Scientist: The site on the bacterial divalent-cation tolerance protein CutA is a small hydrophobic patch amid charged side chains and exposed backbone. How does a binder cover the patch while satisfying its polar surroundings? We start with a 65-residue minibinder.

Target: MNALPESYVVVMTTFADDSIGKRIIESLLEKKLAACIQVLPIQSYYHWQGKIISDAEKQVMIKTKKSLYKEVEAEICLLHDYDVPEVIQLPIEIGLDAYLGWISESCGQ

Starting binder: QEIDFDEFLRRMIERNSGASNDELLRMGVDAFHELLRAGKVEVSEAKEYQKILRRLLEERERERQ

The predicted pose of the binder on its target:
């Protein structure tokens, strides 16, 4: 009997305050809820009160197992200073087997 | 039965009266993860829980001054 295949995701969130972002990143890695976290500077544009506004932010990309998604979302929500933070997952449909295996080895459970 | 987050967190704070607010924040976050793993809360409740935890810790800080 084969074991059930593991699924992998990239969880996306953003932050503006570097101290908040650092806390989130370090907690996720300490708890082994993520294998790798990448941070990119971005400019966010969105509608607010009938206007298009913009903010400088950081985009966070969290490589992890799908099975850990709810714990990752909870940690982000518990530590984030936004009332409604961006927290979404993007499925990794296919990847280098050794890289995906490394994600599994680096995460708990 | 739903968990009363206010009561749950007040009890945690009382049982750990010597801990710093930073330590209590970490303990509160960790407690939510354990409840989530046990199926006693949903992830969608995390933000409400966090707001209650921070409010109680702010009250505690004011009372200790």
């Amino acid at each position: 009997m084969n074991a059930l295949p593991e699924s992998y995701v990239v969880v996306m969130t953003t932050f503006a305050d570097d101290s908040i972002g650092k806390r989130i990143i370090e907690s996720l890695l300490e708890k082994k809820l993520a294998a790798c976290i990448q941070v990119l500077p971005i400019q966010s544009y969105y509608h607010w009160q009938g206007k298009i506004i913009s903010d400088a932010e950081k985009q966070v990309m969290i490589k992890t197992k799908k099975s850990l998604y709810k714990e990752v979302e909870a940690e982000i929500c518990l530590l984030h200073d936004y009332d409604v933070p961006e927290v979404i997952q993007l499925p990794i449909e296919i990847g280098l087997d050794a890289y995906l295996g490394w994600i599994s080895e680096s995460c708990g459970q | 039965q739903e968990i009363d987050f206010d009561e749950f967190l007040r009890r945690m704070i009382e049982r750990n009266s010597g801990a710093s607010n930073d330590e209590l924040l970490r303990m509160g976050v960790d407690a939510f993860h354990e409840l989530l793993r046990a199926g006693k809360v949903e992830v969608s409740e995390a933000k409400e829980y966090q707001k209650i935890l921070r409010r109680l810790l702010e009250e505690r800080e004011r009372e200790r001054q």

Colleague: Binder helices 2 and 3 cover target A74 and L78, while polar side chains reach target K31, E71, E75 and D83. Every structure and binding effect here comes from computer prediction, with nothing measured. Each variant is built on and compared with the best design so far, the template.

Scientist: What does Y49→H do in binder helix 3?

Colleague: It ranks far worse. Y49 rests against target L78, whereas the histidine variant cannot be placed reliably on the target. A smaller, more polar ring probably covers that leucine poorly.

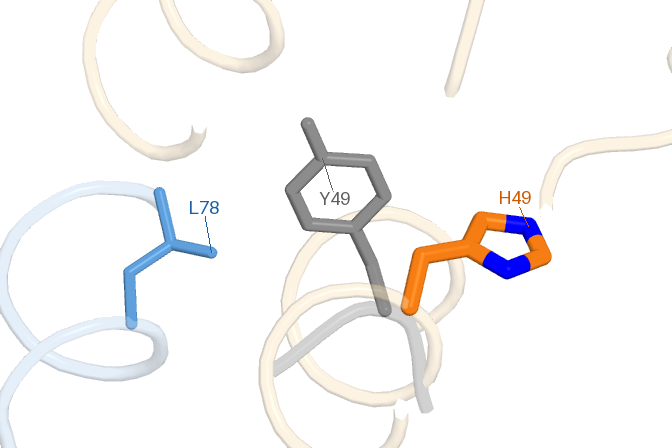
Y49→H overlaid on the template's pose near target L78, with the old side chain gray, the new one orange and target residues blue. Dashes in these pictures mark polar contacts in a single prediction; the text counts only contacts that most of the models share.

Scientist: And H33→T/R37→Q, in helix 2?

Colleague: The pair ranks about level, so the template stays. T33 keeps a hydrogen bond to target E75 but loses histidine's packing against E71 and E75. Q37 still lies against target E71, trading a salt bridge for a hydrogen bond, and binder V29 gains contact with target L79. These changes may offset one another.

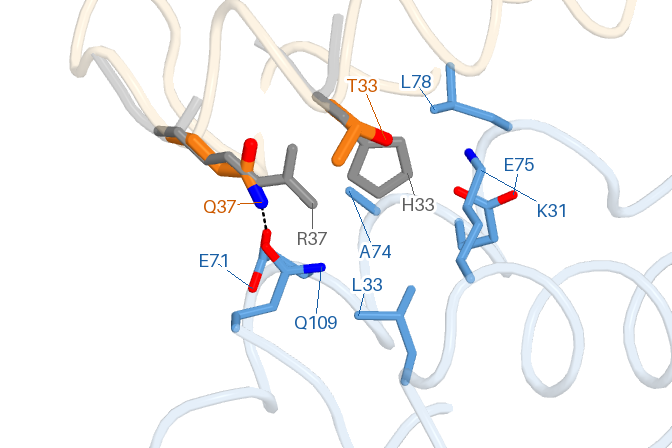
H33→T/R37→Q with target residues including E71, E75 and L78.

Scientist: What about V43→A, in helix 3?

Colleague: It comes out ahead in the prediction and becomes the template. Valine touches target K70, E73 and A74, while alanine keeps only K70. Alanine's greater preference for helices may help, but the contacts alone don't explain the gain.

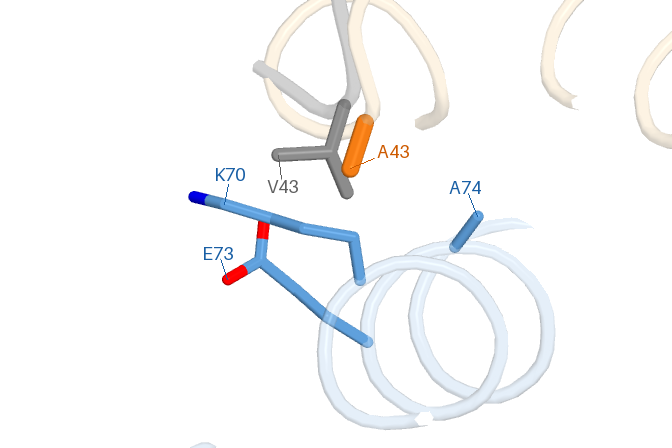
V43→A beside target K70, E73 and A74.

Scientist: How does L9→N fare, over in helix 1?

Colleague: It is a far poorer predicted binder. L9 has no consistent contact with the target, yet the variant lacks a dependable pose. Leucine may support the binder's own hydrophobic core, where asparagine would fit badly.

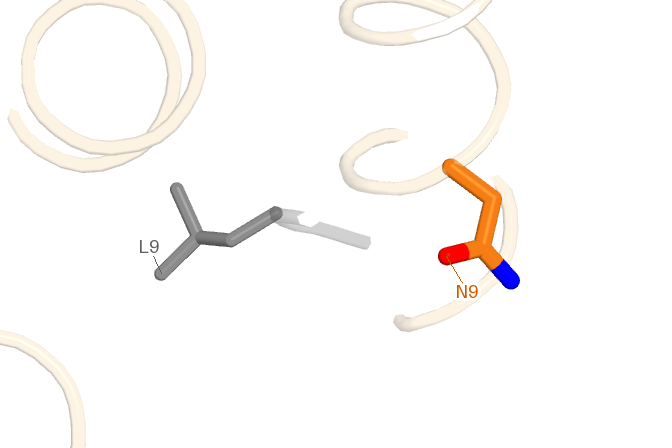
L9→N overlaid on the template's pose, with no target residue close enough to draw.

Scientist: What happens with K47→Q, in helix 3?

Colleague: That falls far behind in the prediction. K47 hydrogen-bonds to the backbone of target C77, H80 and Y82 and leans on C77 and D83. With glutamine, the binder's placement becomes uncertain. Lysine's positive tip probably suits the carbonyl oxygens exposed where the target helix ends, in a way that a shorter, neutral amide cannot match.

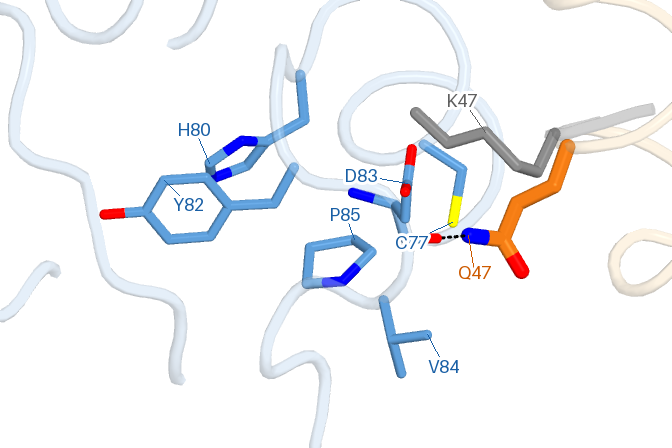
K47→Q with target residues including C77, H80, Y82 and D83.

Scientist: And R37→M, in helix 2?

Colleague: It ranks worse. Arginine lies along target E71 and forms a salt bridge with it, while methionine only grazes it. The likely cost is leaving that carboxylate without its polar partner.

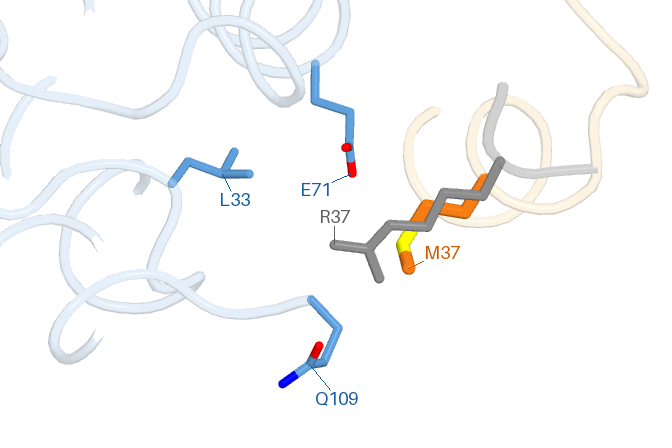
R37→M near target L33, E71 and Q109.

Scientist: Next door, what does L36→Y do?

Colleague: The variant is a much poorer predicted binder. Both side chains sit against target E71, so the contacts offer no clear reason. Tyrosine's rigid ring may fit this space less well than leucine.

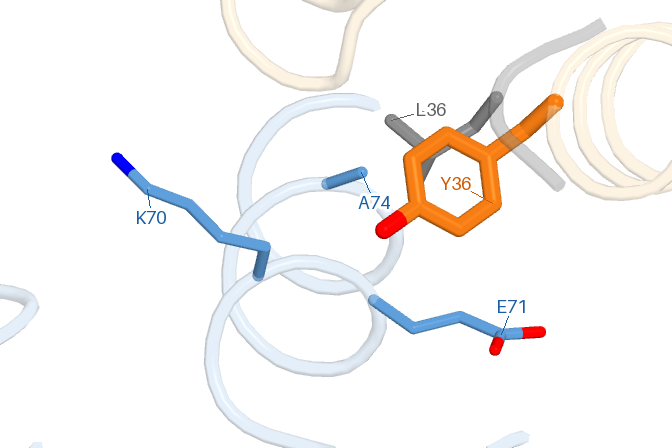
L36→Y beside target K70, E71 and A74.

Scientist: And L36→P at the same position?

Colleague: It ranks far worse too. Where leucine meets target E71, proline leaves no trustworthy complex to inspect. It lacks the backbone hydrogen needed for helical hydrogen bonding, so it plausibly distorts helix 2.

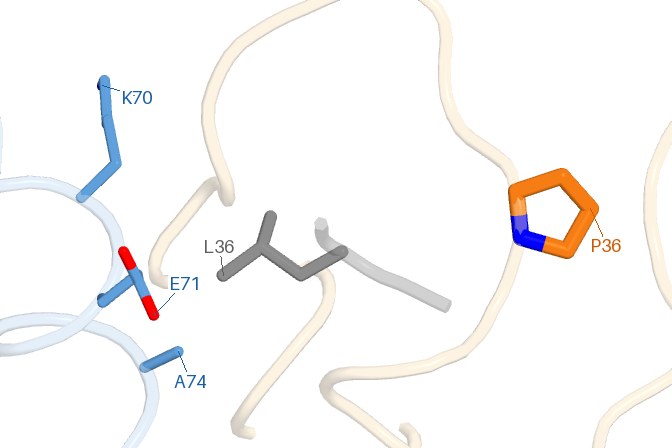
L36→P overlaid on the template's pose near target K70, E71 and A74.

Scientist: How about R37→N?

Colleague: It comes out behind in the prediction. The salt bridge and packing with target E71 dwindle to a glancing touch. Asparagine is polar but probably too short, since glutamine reaches that glutamate in the earlier paired variant.

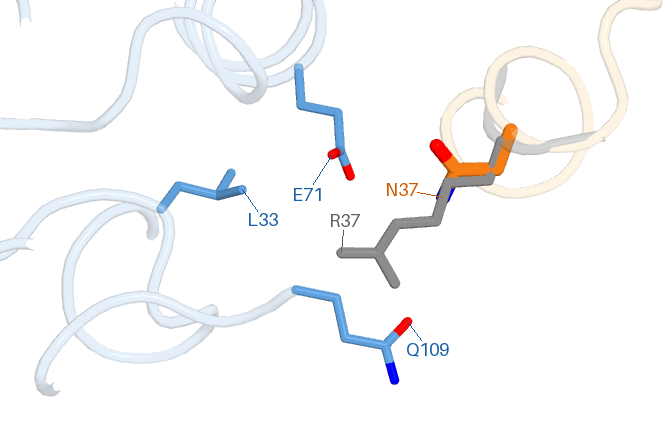
R37→N near target L33, E71 and Q109.

Scientist: What follows from D30→Y, earlier in helix 2?

Colleague: A far worse ranking. D30 forms a salt bridge with target K31, and tyrosine finds no lasting contact in its place. That suggests the negative charge is more useful here than added aromatic surface.

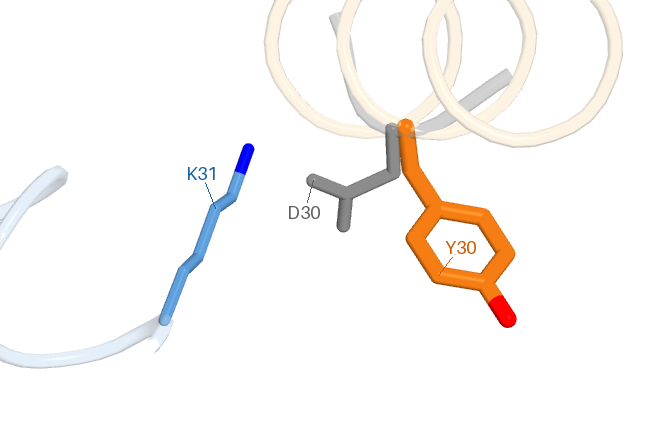
D30→Y with target K31.

Scientist: What about F32→I/S44→R, spanning helices 2 and 3?

Colleague: Together they make a far poorer predicted binder. In the template, F32 covers target A74 and L78, and S44 just brushes target E73. The variant has no reliable placement. Losing the ring over the hydrophobic patch is a plausible cause, but its effect can't be separated from the arginine's.

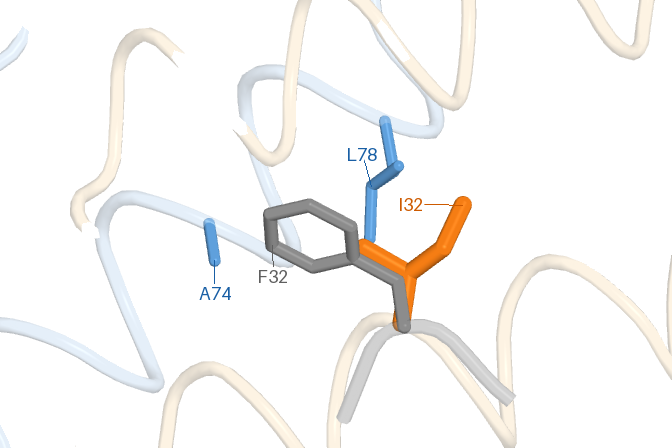
F32→I overlaid on the template's pose near target A74 and L78.

Scientist: And N21→A/L25→F, toward the start of helix 2?

Colleague: This pair ranks better and joins A43 in the template. Position 21 makes no sustained target contact before or after. L25 skims target R23, whereas F25 lightly touches target L78 and L79. The ring may extend the hydrophobic cover, or alanine may steady the helix, but neither mutation can be credited alone.

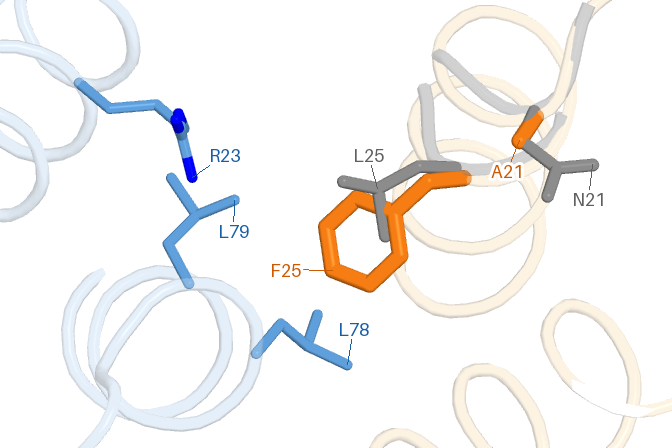
N21→A/L25→F with target R23, L78 and L79.

Scientist: What do E14→A/M27→L do, in helices 1 and 2?

Colleague: The prediction is essentially unchanged, and neither is kept. Neither position engages the target steadily with its old or new side chain, which is consistent with that result.

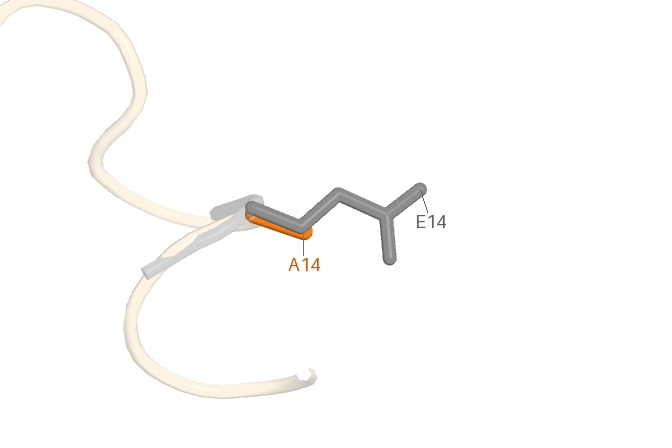
E14→A, with no target residue close enough to draw.

Scientist: How does H33→Q fare, in helix 2?

Colleague: It is a better predicted binder and becomes the template. Glutamine keeps the hydrogen bond to target E75 and the packing against E71. It gives up packing against E75 but adds a hydrogen bond to E71's backbone. Elsewhere, binder R54 no longer sits near the similarly charged target R23. The flexible amide's new bond probably helps, and reduced repulsion may contribute.

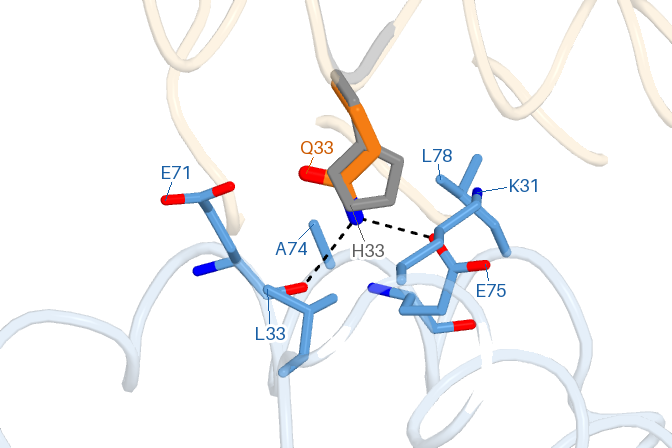
H33→Q with target residues including E71, A74 and E75.

Scientist: And V29→R, one turn back along that helix?

Colleague: It ranks about the same, so valine stays. Arginine retains the contact with target L78, reaches L79 and forms a salt bridge with E75. It also brings positive charge near target K31, which may cancel those gains.

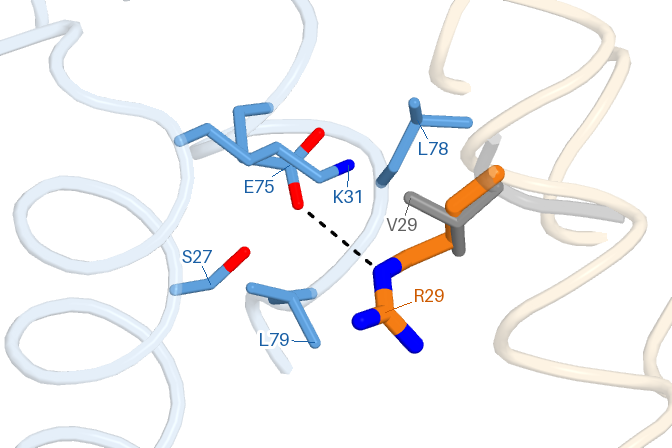
V29→R with target residues including K31, E75, L78 and L79.

Scientist: What if A43→V restores the starting residue?

Colleague: It comes out roughly even in the prediction, and the template keeps alanine. A43 now touches target K70 and E73, and valine adds A74. Alanine's earlier advantage therefore seems to depend on the surrounding sequence.

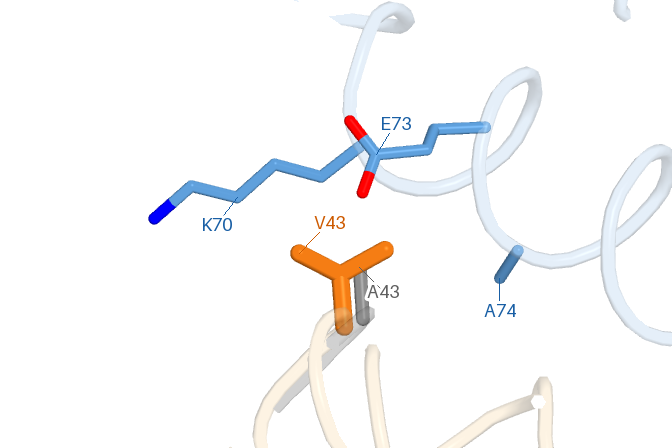
A43→V beside target K70, E73 and A74.

Scientist: What about F25→I/L36→M, both in helix 2?

Colleague: That variant lands far behind in the prediction. Position 25 shifts its faint contacts from target L78 and L79 to R23 and L79. M36 keeps target E71 and adds A74, but binder R37 loses its packing against E71. Methionine may disturb its neighbor, or the missing ring may matter; the pair doesn't distinguish them.

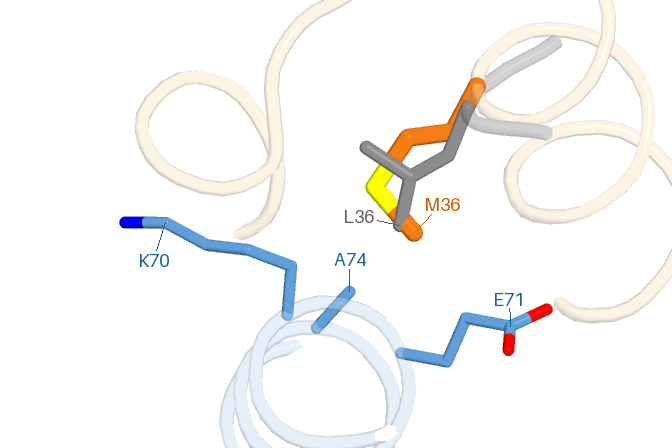
L36→M beside target K70, E71 and A74.

Scientist: And A43→M, in helix 3?

Colleague: It ranks worse. Methionine keeps target K70 and E73 and reaches Y69, while binder L36 gains target K70. However, binder R54 again approaches target R23. The longer side chain may shift the binder unfavorably despite touching more surface.

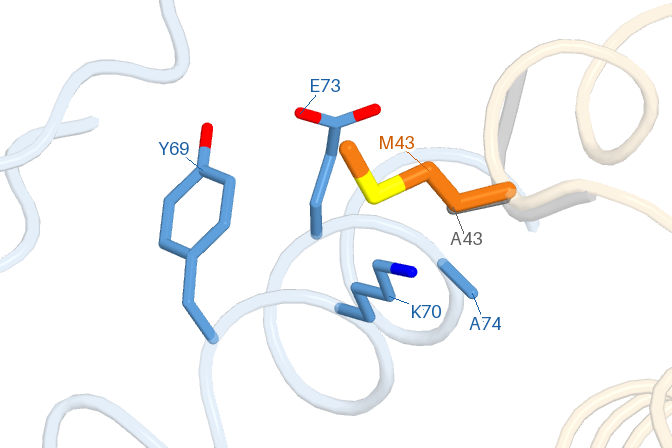
A43→M with target Y69, K70, E73 and A74.

Scientist: Which design is best overall?

Colleague: The one carrying N21→A/L25→F/H33→Q/V43→A. It ranks far better than the start, and its interface is predicted with confidence.

Final binder: QEIDFDEFLRRMIERNSGASADELFRMGVDAFQELLRAGKVEASEAKEYQKILRRLLEERERERQ

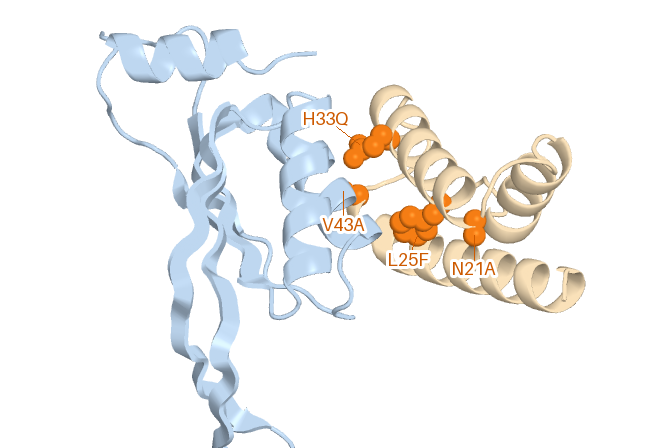
The whole final complex, with the target pale blue, the binder pale orange and side chains that differ from the start as orange spheres.

Scientist: So what does this target want from a binder?

Colleague: The predictions favor a hydrophobic center, with binder V29, F32, A46 and Y49 gathered around target L78, and F32 and A46 also covering A74. Aromatic rings at 32 and 49 appear to suit that patch, and leucine fares best among the residues tried at 36.

Around the center, they favor polar groups with suitable charge and reach: binder D30 for target K31, a long hydrogen-bond donor such as R37 for target E71, and Q33 for target E75 and the E71 backbone. Binder K47 meets the backbone where the target helix ends. Binder Q50 also bonds to that stretch, and K51 pairs with target D83, though neither is tested by mutation. Position 43 suits a small side chain, alanine or valine, and A21 with F25 is favored as a pair.

The predictions argue against proline or tyrosine at 36, methionine at 43, short or nonpolar residues at 37, and histidine at 49. They also disfavor removing the charge at 30 or 47, or making binder L9 polar, even though it lies away from the target.